Side-chain replacements in a nanobody designed against an HPF/RaiA family protein

The target was an HPF/RaiA family ribosome-associated protein from a Gemmatimonadota bacterium.

Target sequence: MIPTRITAHGCEISSTVRTQAEGLAQRWPRFDPAVMEVSFVFGMEGRDHTSEAIVSRRRRQAVVASGQGPDFRVALDDLDCHMRRILRKDRQKRKDYRNS

Starting nanobody, numbered sequentially rather than by an antibody scheme: QVQLQESGGGLVQAGGSLRLSCAKSGRTDGIETMGWFRQAPGKEREFVAAILLNNGITNYADSVKGRFTILRDKGMNTAYLQMNSLEPEDTAVYYCAAKRRLGLGPFGFAFWGQGTQVTVSS

Predicted complex (target, then binder):
Amino acid sequence: MIPTRITAHGCEISSTVRTQAEGLAQRWPRFDPAVMEVSFVFGMEGRDHTSEAIVSRRRRQAVVASGQGPDFRVALDDLDCHMRRILRKDRQKRKDYRNS
Amino acid sequence: QVQLQESGGGLVQAGGSLRLSCAKSGRTDGIETMGWFRQAPGKEREFVAAILLNNGITNYADSVKGRFTILRDKGMNTAYLQMNSLEPEDTAVYYCAAKRRLGLGPFGFAFWGQGTQVTVSS
């Protein structure tokens, strides 16, 4: 299982949201098997609920994505969308031989 | 009270480069993240880049990835934004920002500089 850390700033995270975050961390390696560890950060920006993930990878730079929404479930869905796009795009660049 | 002072803005031709600097001073204990935002006329402020001061992990907006590099100095009092391959769309006021909370996303920045103008001509 991928080690997962959850930090909250000025807010509390329900067990449902925690389970959703942990589930994402176990699914992201399907897009990049180098994923080693995921750190989630939750917070509030005015009325917006925010989420961020820092994804540590073996022998590669960390990947960071964020999301926001009217609640933490939506914020995590938004984060997941951005994270998957970044991981797919990063894999394509490595295959293009012009990655430097 | 944290003070942020930007420098290095100016006029540059498309394809050119600039380096922005931001020094933090005052009660800077606990500042974990420094970053850059920008605001073009008539548009909302947008995230550009951030760096964790202790370990150097970075995050970039998609629009600048590969062209801009955020750096920190050894003393961790200064962040830099190296901007290469500048395009007219990069024209904006660039703001240095800092926060005491962990994270590299665009959220939670509490301290802001006054901004420095970057203008990229065709």
């Amino acid at each position: 299982m991928i080690p997962t850390r959850i930090t909250a700033h000025g807010c509390e995270i329900s067990s449902t949201v925690r389970t959703q975050a942990e589930g994402l961390a176990q699914r992201w390696p399907r897009f990049d098997p180098a994923v080693m560890e995921v750190s989630f950060v939750f917070g509030m920006e005015g009325r917006d609920h925010t989420s961020e993930a820092i994804v540590s990878r073996r022998r590669r730079q960390a990947v960071v994505a964020s999301g926001q929404g009217p609640d933490f479930r939506v914020a995590l869905d938004d984060l997941d969308c951005h994270m998957r796009r970044i991981l797919r795009k990063d894999r394509q660049k490595r295959k293009d031989y012009r990655n430097s | 009270q944290v003070q942020l002072q930007e420098s290095g803005g100016g006029l540059v031709q498309a394809g050119g480069s600039l380096r922005l600097s931001c020094a933090k001073s005052g009660r800077t204990d606990g500042i974990e993240t420094m970053g850059w935002f920008r605001q073009a006329p008539g548009k909302e402020r947008e995230f550009v880049a951030a760096i964790l001061l202790n370990n150097g992990i970075t995050n970039y907006a998609d629009s600048v990835k590969g062209r801009f590099t955020i750096l920190r100095d050894k003393g961790m009092n200064t962040a830099y934004l190296q901007m290469n391959s500048l395009e007219p769309e990069d024209t904006a006021v660039y703001y240095c920002a800092a926060k005491r909370r962990l994270g590299l996303g665009p959220f939670g920045f509490a301290f802001w500089g006054q901004g420095t103008q970057v203008t990229v001509s065709s």

All structures and effects on binding were computed, and none was measured.

(1) G108T gave a predicted loss relative to the starting design, which remained the parent sequence. Gly108, in the nanobody's CDR3 loop, had made a backbone hydrogen bond to target Glu45. With threonine, the complex could not be modelled with confidence. A side chain that branches at the β-carbon may have restricted the backbone or crowded the target here.

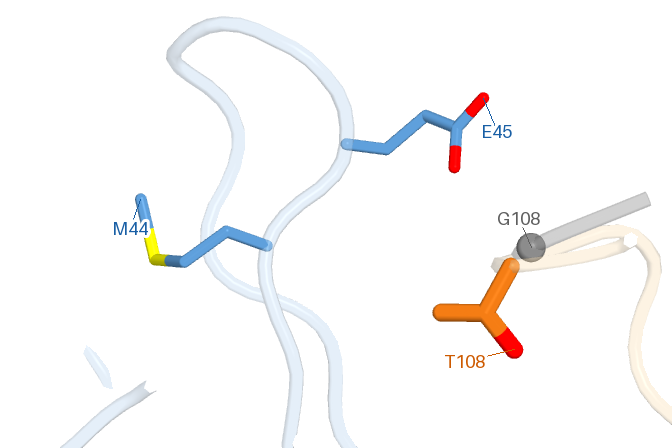
G108T near target Met44 and Glu45, with the old side chain in gray, the new one in orange and target residues in blue. Only one of the repeated predictions is pictured each time, with dashes for its possible hydrogen bonds; only those that persist from model to model count as bonds in the text.

(2) F107G made the nanobody less likely to bind, by the model, and was discarded. The ring of CDR3 Phe107 had rested against target Glu45, Thr50 and Gln68, whereas the glycine candidate had no reliable pose. Removing the ring presumably left this patch uncovered and loosened the loop.

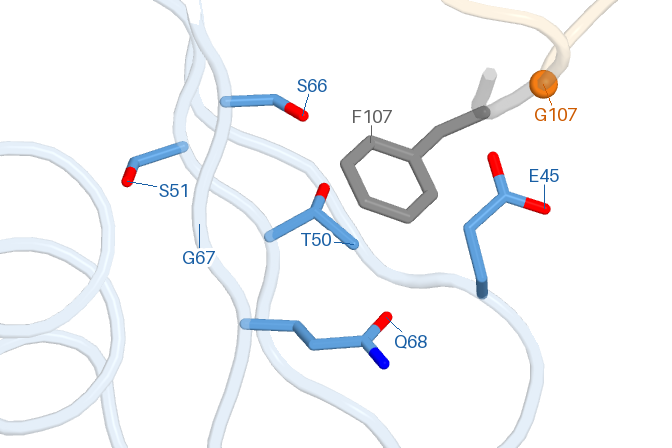
F107G with target Glu45, Thr50, Ser66 and Gln68.

(3) G56A+L102I produced a predicted gain and became the parent sequence. Position 56, in CDR2, had no persistent target contact as glycine or alanine. In CDR3, Ile102 only grazed target His9 and Val41, as leucine had. The contacts did not explain the gain, and neither replacement could be credited separately.

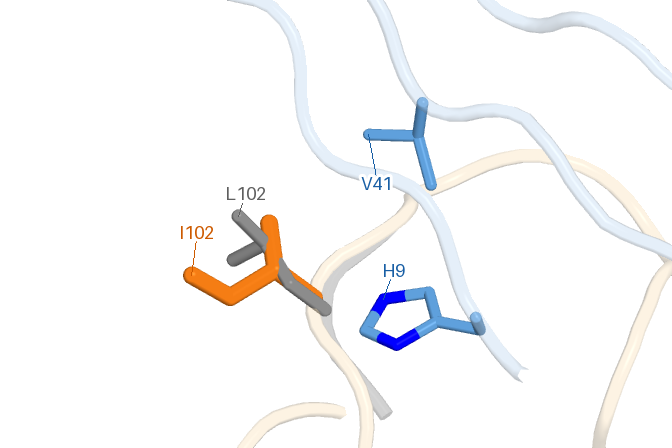
L102I beside target His9 and Val41.

(4) R101G+G108K brought a predicted loss and was not kept. In the parent's CDR3, Arg101 had leaned on target His9, and Gly108 had bonded through its backbone to target Glu45. No dependable pose emerged for the candidate. Lost packing against His9, a poor fit of lysine, or both could have been responsible.

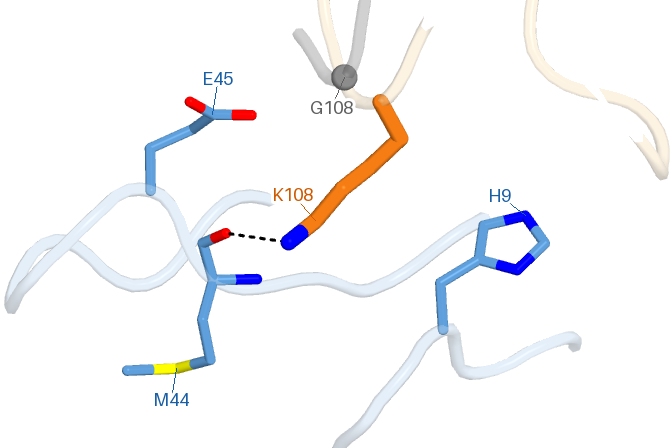
G108K with target His9, Met44 and Glu45.

(5) The F107Y candidate was less likely to bind, by the model, and the parent sequence stood. Phe107 had lain against target Glu45, Thr50, Ser66 and Gln68, but the tyrosine version could not be placed confidently. Tyrosine adds only a hydroxyl, which may have lacked room or a suitable hydrogen-bond partner despite the polar surroundings.

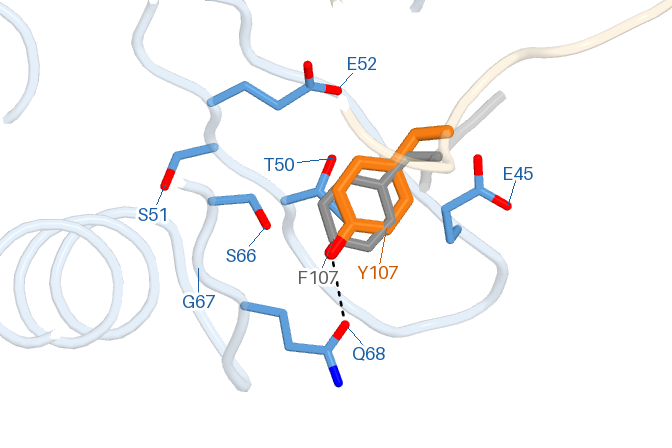
F107Y among target Glu45, Thr50, Ser66 and Gln68.

(6) R101H yielded a predicted gain and was carried forward. His101 packed against target His9, as arginine had, and the neighboring Ile102 now settled against target Val41. A compact ring may have suited the surface at His9 better than a long, flexible chain, letting the adjacent part of the loop sit closer.

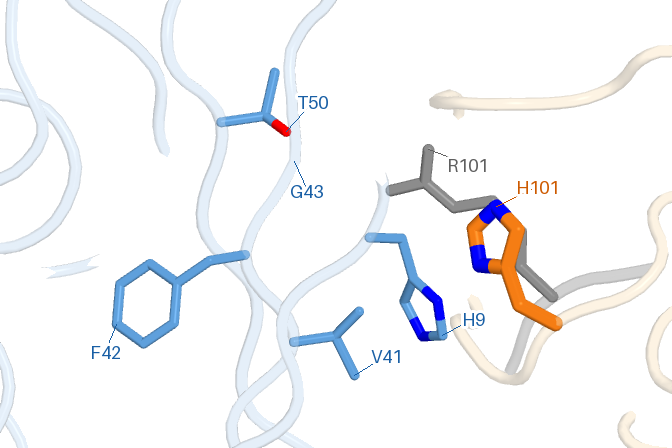
R101H near target His9, Val41 and Thr50.

(7) L104Y caused a large predicted loss and was dropped. CDR3 Leu104 had combined a backbone hydrogen bond to target Glu52 with packing against target Ile54 and Val64, an aliphatic patch well matched to leucine. The candidate had no trustworthy pose. The longer, rigid tyrosine probably could not occupy this patch while leaving the backbone in place.

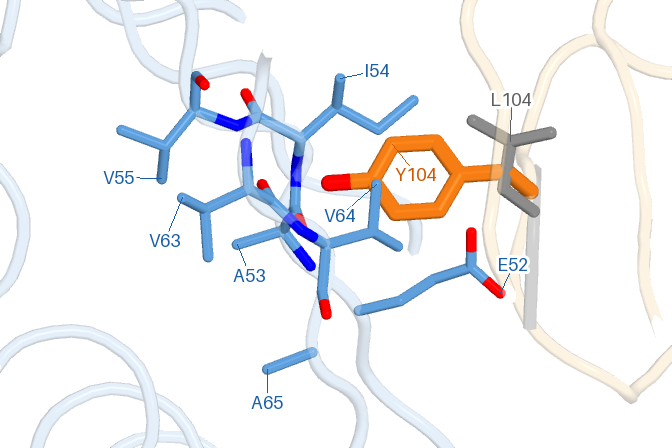
L104Y laid onto the parent's pose, with target Glu52, Ile54 and Val64.

(8) H101R+G105S left predicted binding essentially unchanged, so the parent sequence was retained. The restored Arg101 still touched target His9, but Ile102 lost its packing on target Val41. In CDR3, Ser105 kept glycine's backbone hydrogen bond to target Glu52 and added side-chain hydrogen bonding and packing with the same residue. Given candidate 6, a benefit from serine may have offset the return to arginine, although serine was not tested alone.

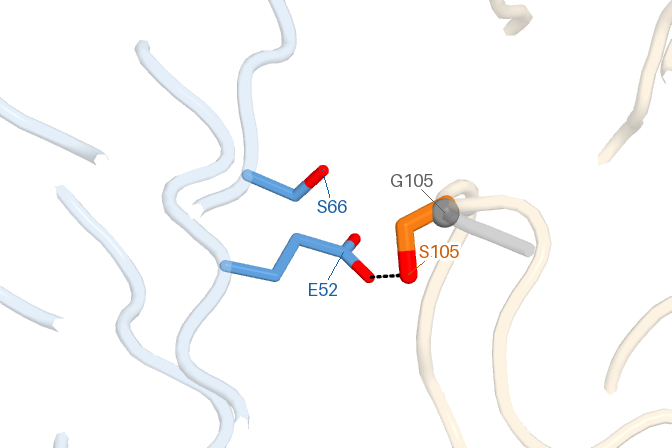
G105S beside target Glu52 and Ser66.

(9) With N59V+F107E, the nanobody was less likely to bind, by the model, and neither replacement was kept. In CDR2, Val59 packed on target Val64, as asparagine had. Glu107 exchanged the ring's packing for a negative charge close to target Glu45 and Glu52. Nanobody Leu104 also lost contact with target Ile54, and Gly108 lost its backbone bond to Glu45. Repulsion between carboxylates was a plausible cause, but the effect of Val59 could not be separated.

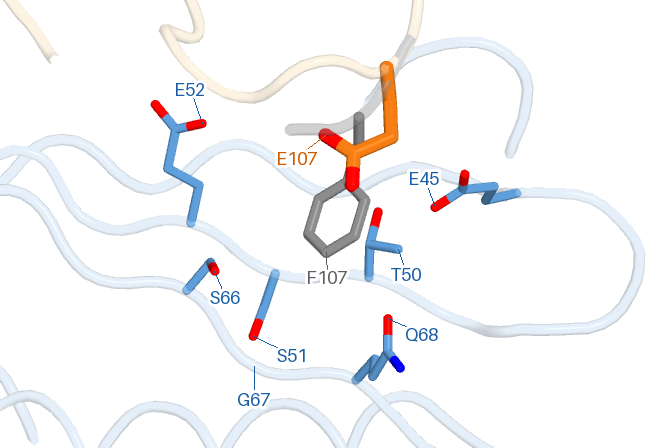
F107E with target Glu45, Thr50, Glu52 and Gln68.

(10) I102F+G108R gave a predicted gain, and both replacements entered the parent sequence. Where Ile102 had packed only on target Val41, Phe102 also reached target Ile54 and made a backbone hydrogen bond to target His9. Arg108 gave up glycine's backbone bond to target Glu45, but packed on His9 and hydrogen-bonded to target Thr50. Broader hydrophobic cover and the reach of arginine could each have contributed.

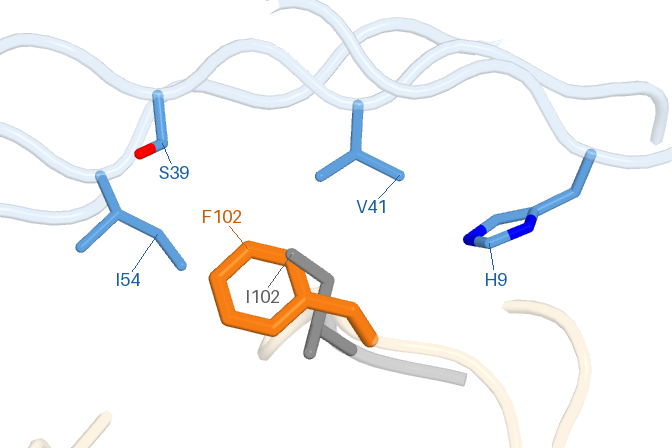
I102F with target His9, Ser39, Val41 and Ile54.

(11) A large predicted loss followed I57P+L104W, which was set aside. In the parent, CDR2 Ile57 had touched target Ile54 and Ala62, while Leu104 had packed on target Ile54 and Val64 and bonded through its backbone to target Glu52. The candidate's pose was uncertain. Excess bulk at 104 would agree with candidate 7, but proline, which constrains the backbone and lacks an amide hydrogen, might also have distorted CDR2.

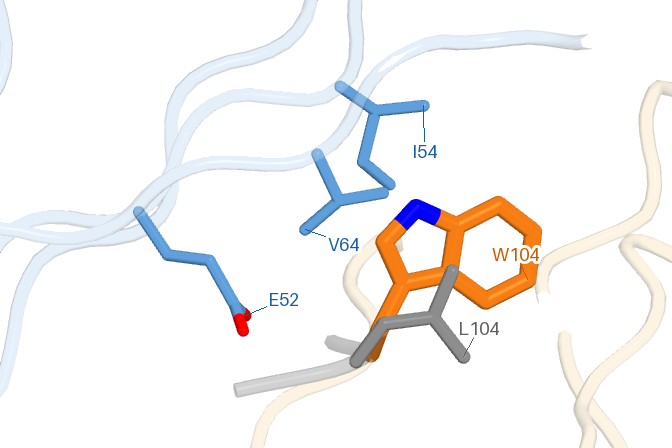
L104W near target Glu52, Ile54 and Val64.

(12) G103D made the nanobody much less likely to bind, by the model, and was not adopted. CDR3 Gly103 had only brushed target Val41 and Glu52, yet aspartate left no credible pose. The replacement may have brought like charges together near Glu52, crowded a tight space or disfavored a backbone shape that required glycine. Sparse contacts therefore did not mean that a position was free to vary.

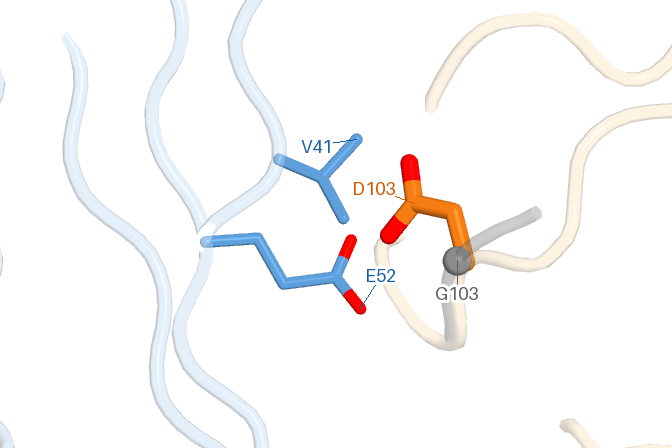
G103D laid onto the parent's pose, beside target Val41 and Glu52.

(13) R108I resulted in a large predicted loss, and arginine was retained. Ile108 still packed on target His9 and made a backbone hydrogen bond to target Glu45, but arginine's hydrogen bond to target Thr50 was gone. Nanobody Ile57 also parted from target Ile54. The result suggested that a long polar side chain was useful here and, together with candidate 1, that β-branching was poorly tolerated.

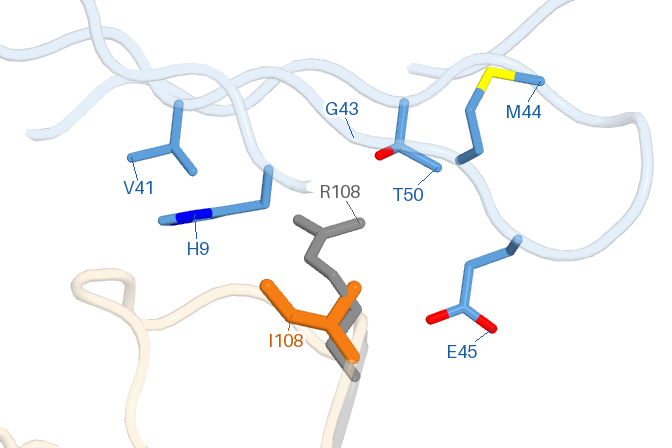
R108I with target His9, Glu45 and Thr50.

(14) H101Y brought no appreciable predicted gain or loss, and histidine stayed in the parent sequence. Tyr101 packed against target His9 just as His101 had. Either ring appeared adequate, with no evident benefit from the larger one.

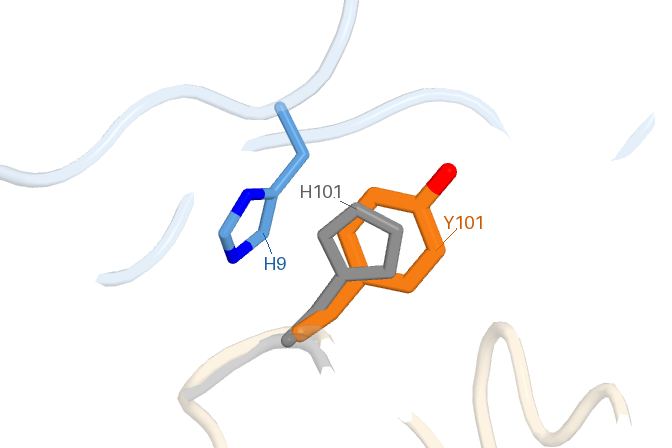
H101Y beside target His9.

(15) The F102Y+R108G candidate was less likely to bind, by the model, and was not taken forward. Tyr102 preserved the packing on target Val41 and Ile54 but lacked the backbone hydrogen bond to target His9. Gly108 recovered the backbone bond to target Glu45 while forfeiting arginine's contacts with His9 and target Thr50. Both positions thus lost their hold on His9, and the cost could not be assigned to either one.

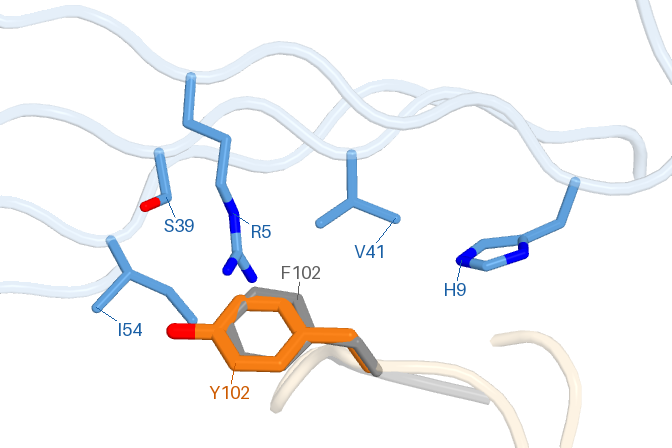
F102Y with target His9, Ser39, Val41 and Ile54.

(16) G105A delivered a predicted gain and became the parent sequence. Ala105 kept the backbone hydrogen bond to target Glu52 and added packing against that residue. The gain came even though nanobody Ile57 lost contact with target Ile54, and Arg108 with target His9. The methyl group may have filled a small gap and steadied the loop, consistent with the accommodation of serine in candidate 8.

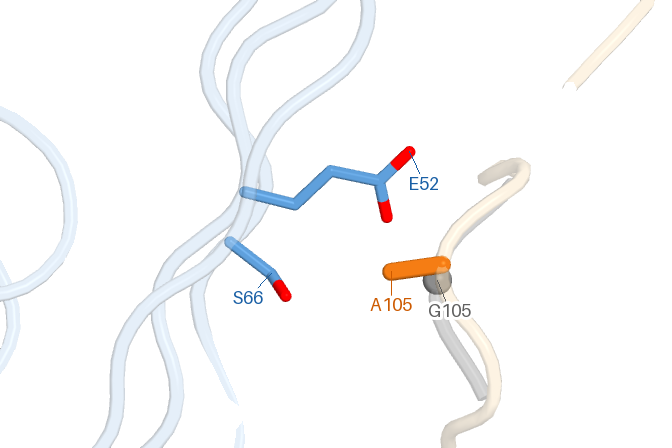
G105A beside target Glu52 and Ser66.

The best design overall was candidate 16, which carried G56A+R101H+L102F+G105A+G108R relative to the start. It showed a large predicted gain over the starting nanobody, and its interface was modelled with confidence.

Final sequence: QVQLQESGGGLVQAGGSLRLSCAKSGRTDGIETMGWFRQAPGKEREFVAAILLNNAITNYADSVKGRFTILRDKGMNTAYLQMNSLEPEDTAVYYCAAKRHFGLAPFRFAFWGQGTQVTVSS

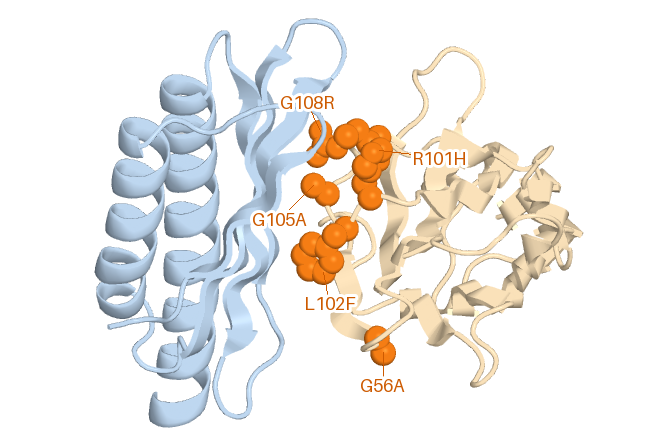
The final complex, with the target in pale blue, the nanobody in pale orange and side chains that differ from the start as orange spheres.

The predictions favored a binder that laid CDR3 across the target's β-strands, pairing backbone hydrogen bonds with closely fitted side chains. At nanobody position 101, histidine or tyrosine suited target His9. Phe102 covered target Val41 and Ile54 and bonded through its backbone to His9, although its benefit was seen only together with Arg108. Leu104 fitted target Ile54 and Val64, and the small Ala105 packed on target Glu52, with both backbones bonded to that glutamate. Phenylalanine was preferred at 107, against target Thr50, Ser66 and Gln68. In the final model, Arg108 hydrogen-bonded to Thr50 and, through its backbone, to target Glu45. CDR2 contributed the contact between Asn59 and target Val64.

The predictions argued for keeping Gly103 and for avoiding acidic side chains at 103 and 107, near the target's glutamates. They also disfavored large aromatic residues at 104, removal or hydroxylation of the ring at 107, and β-branched residues at 108. The evidence against Trp104 and Glu107 was less direct, since each came with a second replacement.